# Reshaping a nanobody, side chain by side chain

Our target was a Halobacterial output domain-containing protein from Natrialbaceae.

Target sequence: MPASNGDSDDANESSVLERRYDERTTASIAVVESIAAAEGVDPTAIEDEYGATLLDSVDPKALDTLVGDGDGGGTVAVEFVFLDYRVRVDDAGRIRIFDDDR

Starting nanobody, numbered sequentially along the chain: EVQLLESGGGEVQPGGSLRLSCAASGFTVSKRGMSWYRQAPGKQREWVSTITRRKRTLYAESVKGRFTISRDNAKNTLYLQMSSLRAEDTAVYYCATIRPFFSSPDDEDNLYWGQGTLVTVKP

Backbone model:
Amino acid sequence: MPASNGDSDDANESSVLERRYDERTTASIAVVESIAAAEGVDPTAIEDEYGATLLDSVDPKALDTLVGDGDGGGTVAVEFVFLDYRVRVDDAGRIRIFDDDR
Amino acid sequence: EVQLLESGGGEVQPGGSLRLSCAASGFTVSKRGMSWYRQAPGKQREWVSTITRRKRTLYAESVKGRFTISRDNAKNTLYLQMSSLRAEDTAVYYCATIRPFFSSPDDEDNLYWGQGTLVTVKP
């Protein structure tokens, strides 16, 4: 029985951005790109302007190891905060960025 | 149903000023980065300025000190105040923001764009 992805995903999520990752772009890289996209800046600006790296919040290699290439069943998820965004990455290849509860 | 509507373009003498507006609907401008881009005839689009969610402002080198990006959250509107305008600033100016749901890693245009507003600085 299919889950209702349309209304309930859109209505129940306060996500700023959703992106997929796979074997071509590891989860850790895709997270940084996604935060940069949500901020409207080039990914290099995260380090150059903010003085921040993903390692400040989560070990990038550990993240990539846990979620793999994004071809899993969605049973493993990692959640952390980076640059005041709540980030959720699952092993089914999905990255979701949340601003707040809204 | 995201819509971005630019206005405020026009013809101006060198050294003059213009203020561009971008009325947004379908999302809240304060919840994500908002940017201005411009495209001169026959040229590639180029980034001009960004205001981030937390109001950090960034500018292309070619416009630093002359342009100021801002937003009015109550009006859900992004602005670009342009001063000391030069002939090379002649372009169609677009406001832009990230699409909230883009799942394809090879989506070449992950941004919503307005229709643009023309700024012409006389030679």

None of these binders was made or tested, so every structure and outcome is a computed prediction.

## The Asp99 patch and its surroundings

We began with Arg53→Leu, predicted to fall far short of the reference, our best design so far and here the starting nanobody. This CDR2 arginine had formed a salt bridge with target Asp99, hydrogen-bonded to the target's Asp84 backbone and Tyr85, and rested against that tyrosine. Leucine's side chain cannot make those polar bonds, which probably explains why no reliable binding arrangement emerged.

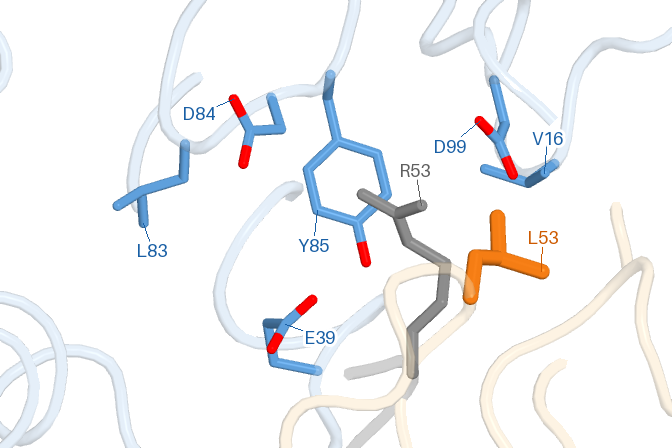
Arg53→Leu near target Asp84, Tyr85 and Asp99, with the old side chain gray, the new one orange and target residues blue. Throughout, dashed lines are the polar contacts of just the one model drawn; the text goes by what most predictions agree on, which may be fewer bonds.

With Lys31→Phe, predicted recognition was poorer than in the reference. The CDR1 lysine had only grazed target Val16, Asp99 and Arg102, yet the variant could not be placed with confidence. Losing a positive charge near an aspartate may have mattered.

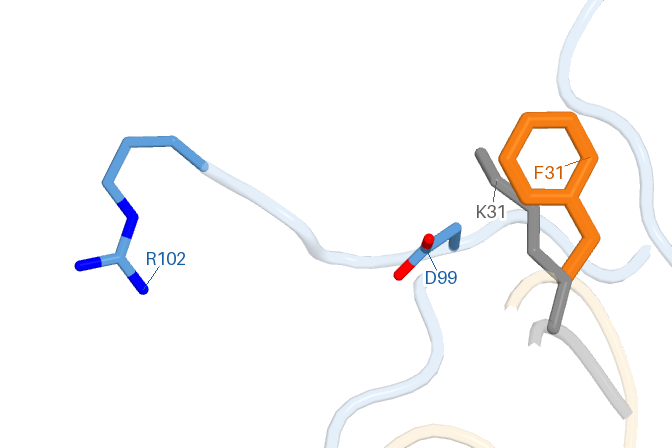
Lys31→Phe beside target Asp99 and Arg102.

The binder with Arg53→Thr + Ser103→Ile was expected to bind far less avidly. Its placement was uncertain. Threonine was presumably too short to replace the arginine's network, but binder Ser103 had touched target Arg20, so either mutation could have contributed.

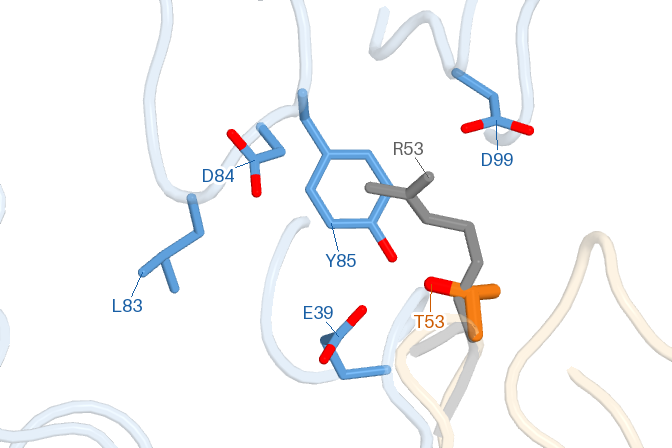
Arg53→Thr, overlaid on the reference pose, near target Asp84, Tyr85 and Asp99.

## Along the target's backbone

Next came Gly33→Lys + Thr50→Gln, and predicted affinity worsened. Binder Gly33 had shared a backbone hydrogen bond with target Ala38, while binder Thr50 had nestled against target Gly40 and bonded to its backbone. No clear complex emerged, perhaps because longer side chains crowded this close approach.

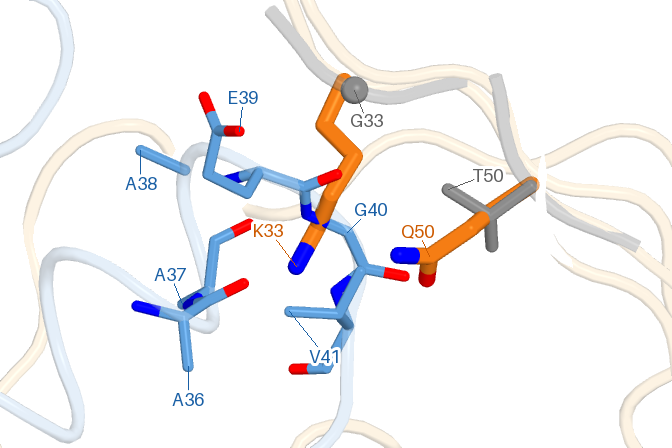
Gly33→Lys + Thr50→Gln, overlaid on the reference pose, near target Ala38 and Gly40.

Judged against the reference, Lys31→Trp + Thr50→Gln had a far looser modelled hold. It again replaced the threonine bonded to target Gly40, and put a bulky ring where lysine had skimmed the surface. Without a trustworthy structure, we could not separate their effects.

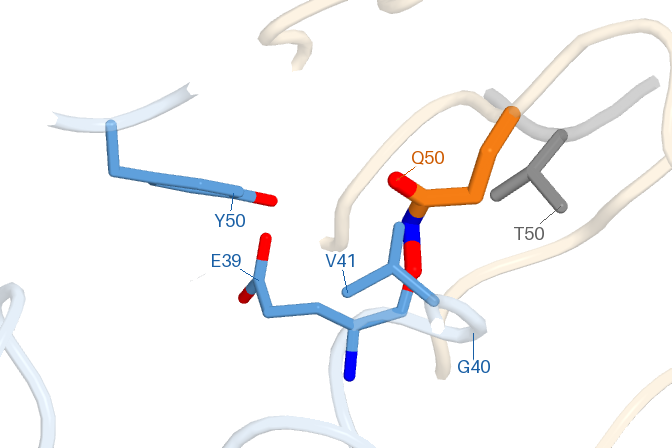
Thr50→Gln beside target Glu39, Gly40 and Val41.

Predicted binding of Phe102→Leu + Glu108→Pro roughly paralleled the reference, and neither mutation was kept. Like phenylalanine, leucine lay against target Leu17 and Arg19 and kept a backbone hydrogen bond with target Glu18, suggesting that the ring was dispensable. Binder position 108 made no lasting contact either way.

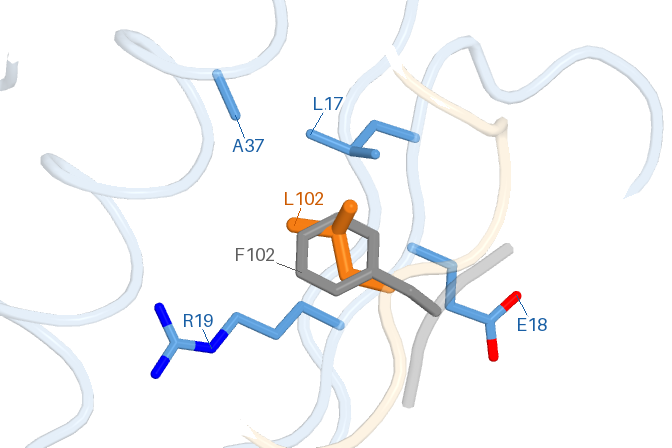
Phe102→Leu beside target Leu17, Glu18 and Arg19.

## CDR2 and the surface around Tyr50

In the Thr52→Tyr variant, computed recognition was far poorer. Threonine had lightly brushed target Glu39, Val41 and Tyr50. With tyrosine there was no convincing fit, so those light contacts may not have meant spare room.

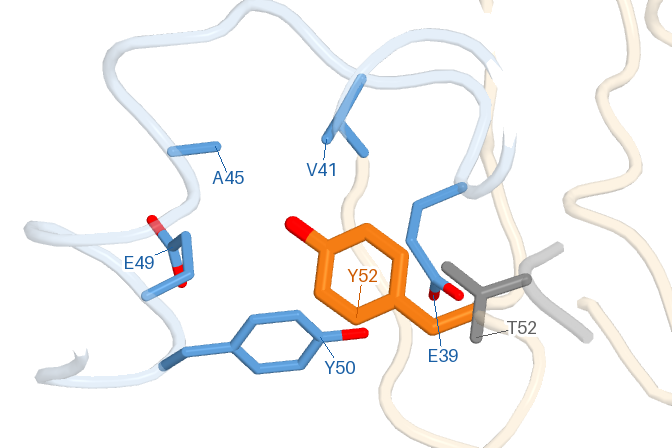
Thr52→Tyr near target Glu39, Val41 and Tyr50.

The binder with Leu58→Val was expected to bind much less avidly. Leucine had leaned on target Val41 and Glu49. Valine is also hydrophobic but one carbon shorter, and may have failed to reach them; its placement remained unresolved.

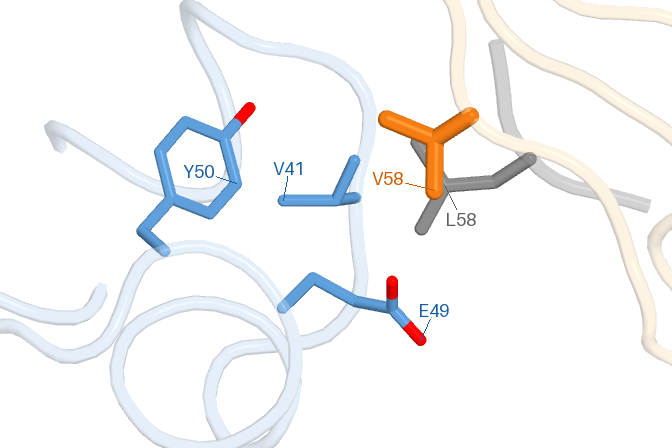
Leu58→Val near target Val41, Glu49 and Tyr50.

Then came Arg56→Trp + Ser103→Gln, and predicted affinity fell. Binder Arg56 had rested on target Tyr50, and binder Ser103 on target Arg20. Removing positive charge near target Glu49 was one possible cause, though the paired mutations and uncertain structure left that open.

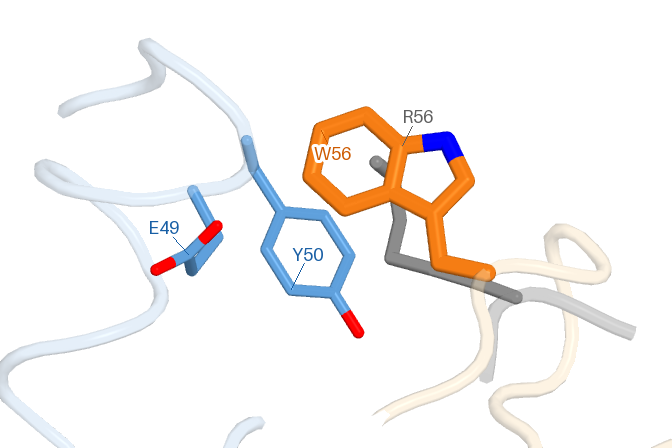
Arg56→Trp beside target Glu49 and Tyr50.

## CDR3 against Leu17 and Ala37

Against the reference, Ile98→Leu + Ser103→His had a much looser predicted grip. Binder Ile98 had sat against target Ala37, and leucine's different branching may have fitted poorly. However, histidine also replaced the serine touching target Arg20, and no dependable model distinguished these explanations.

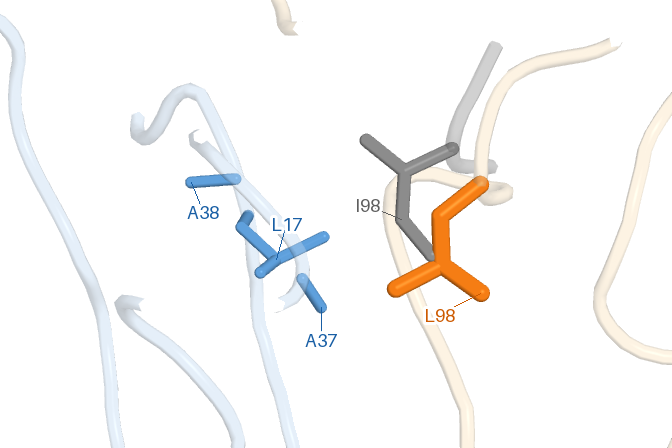
Ile98→Leu near target Leu17, Ala37 and Ala38.

The Arg56→Phe + Ile98→Tyr variant underperformed the reference in predicted binding. Aromatic rings replaced the side chains touching target Tyr50 and Ala37, and the binder found no settled position. Crowding near the alanine was plausible, as was a cost from losing the charge.

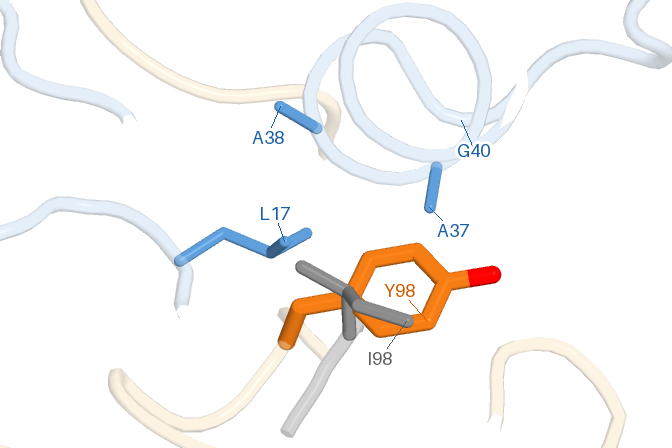
Ile98→Tyr near target Leu17, Ala37 and Gly40.

With Phe102→Ile, predicted recognition improved, and this variant became the reference. Isoleucine preserved the packing against target Leu17 and Arg19 and the backbone bond to target Glu18. Further along CDR3, binder Pro105 gained contact with target Glu33, so the smaller, branched side chain may have helped the loop settle.

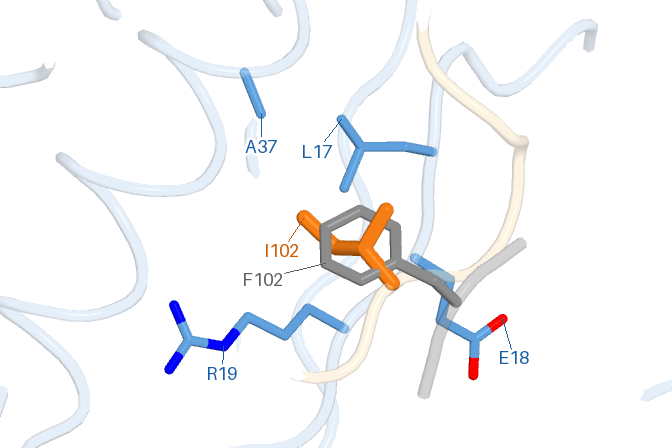
Phe102→Ile beside target Leu17, Glu18 and Arg19.

## Across the three binding loops

Adding Arg32→Tyr gave a binder expected to bind far less avidly than this new reference. Arginine had skimmed target Val16 and Ala38; tyrosine skimmed only Val16, and the binder shifted. Its Gly33 and Arg53 lost hydrogen bonds to the backbones of target Ala38 and Asp84, and its Lys31 lost a salt bridge to target Asp99. New contacts from binder Arg53, Arg99 and Pro105 to target Asp99, Arg19 and Arg20, respectively, apparently did not compensate.

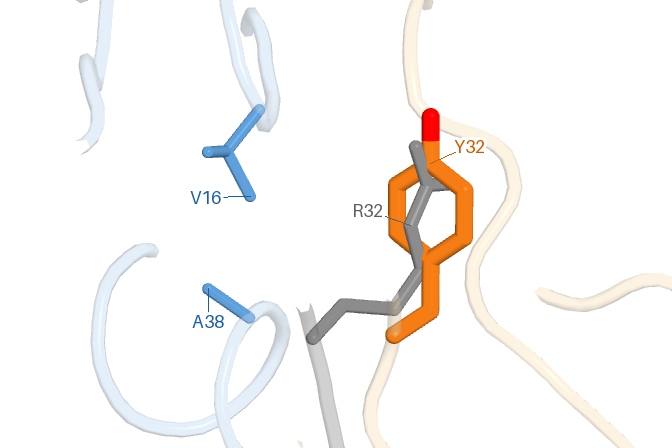
Arg32→Tyr near target Val16 and Ala38.

We turned to Thr52→Arg, and predicted affinity dropped sharply. In this reference, threonine lay against target Glu39. A positive charge might seem suited to that neighbor, but no credible complex emerged. As with tyrosine, size was the likely obstacle.

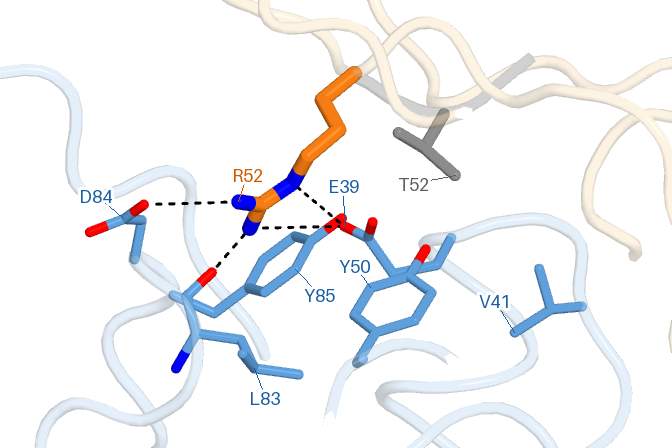
Thr52→Arg near target Glu39, Val41 and Tyr50.

Compared with the reference, Arg53→Glu + Asp106→Asn had a far weaker computed hold. Binder Arg53 had hydrogen-bonded to target Tyr85 and the backbones of target Leu83 and Asp84, while binder Asp106 had sat near the like-charged target Asp42. The variant's position was unclear, but putting glutamate into an acidic patch probably outweighed any relief from asparagine.

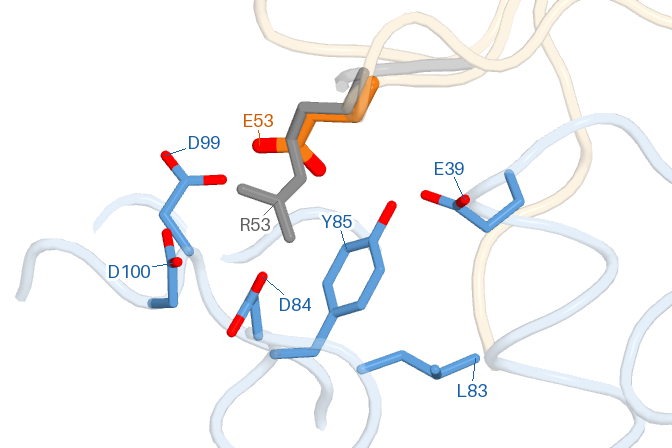
Arg53→Glu, overlaid on the reference pose, near target Asp84, Tyr85 and Asp99.

The Ile98→Val + Phe101→Val variant outperformed the reference in predicted binding and replaced it. Binder Val98 touched target Leu17 as well as Ala37, whereas binder Val101 only grazed target Glu18, where phenylalanine had packed. Binder Arg53 also regained its salt bridge with target Asp99. Smaller side chains may have seated CDR3 better, though neither mutation was tried alone.

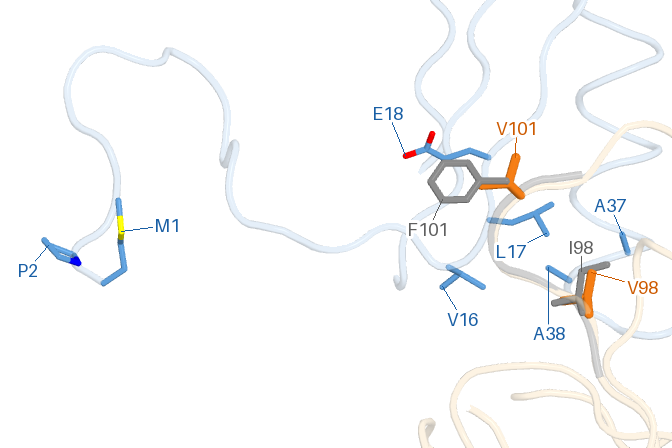
Ile98→Val + Phe101→Val near target Leu17, Glu18 and Ala37.

In the Arg32→Tyr + Thr52→Ser variant, predicted recognition was far poorer than in that reference. Tyrosine now packed against target Val16 and bonded to its backbone, while serine reduced threonine's packing on target Glu39 to a light touch. These contacts did not readily explain so large a loss, although Arg32→Tyr had also fared badly alone.

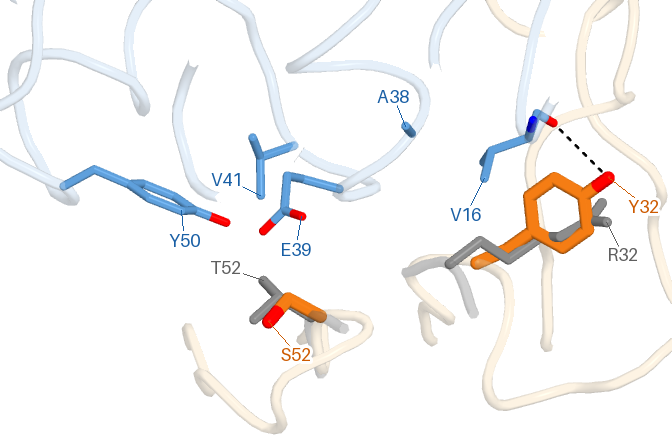
Arg32→Tyr + Thr52→Ser near target Val16, Glu39 and Tyr50.

## The whole interface

The best design carried Phe102→Ile + Ile98→Val + Phe101→Val. It was predicted to bind far better than the start, with moderate confidence in its modelled interface.

Final sequence: EVQLLESGGGEVQPGGSLRLSCAASGFTVSKRGMSWYRQAPGKQREWVSTITRRKRTLYAESVKGRFTISRDNAKNTLYLQMSSLRAEDTAVYYCATVRPVISSPDDEDNLYWGQGTLVTVKP

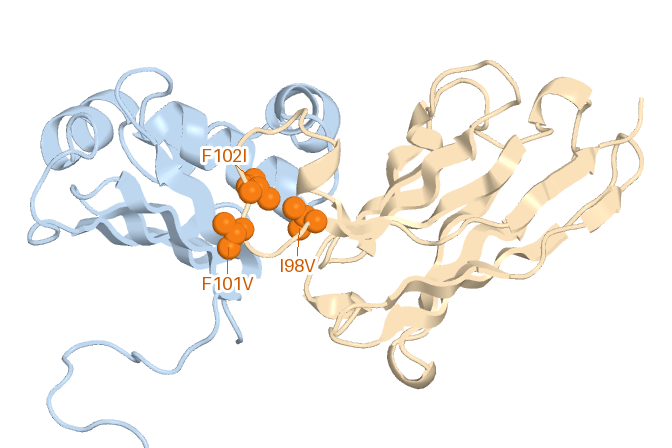
The final complex, with the target pale blue, the binder pale orange and the side chains changed from the start as orange spheres.

So what did this target want? The predictions favored positive charge facing its acidic residues: binder Arg53 at target Asp99, binder Arg54 at target Asp84, and binder Lys31 at target Asp101. They favored keeping the binder's small Gly33, Thr50 and Thr52 along target Ala38 to Gly40, with the binder's longer Arg56 and Leu58 covering target Tyr50, Glu49 and Val41.

In CDR3, they favored compact, branched hydrophobic side chains: binder Val98 against target Leu17 and Ala37, introduced together with Val101, and binder Ile102 against target Leu17 and Arg19. Binder Pro100 and Ile102 supplied backbone bonds to target Glu18.

The predictions argued against replacing binder Arg53, shortening its Leu58, enlarging its Thr52, or putting aromatic rings at its positions 31 and 32, even where the original contacts looked slight.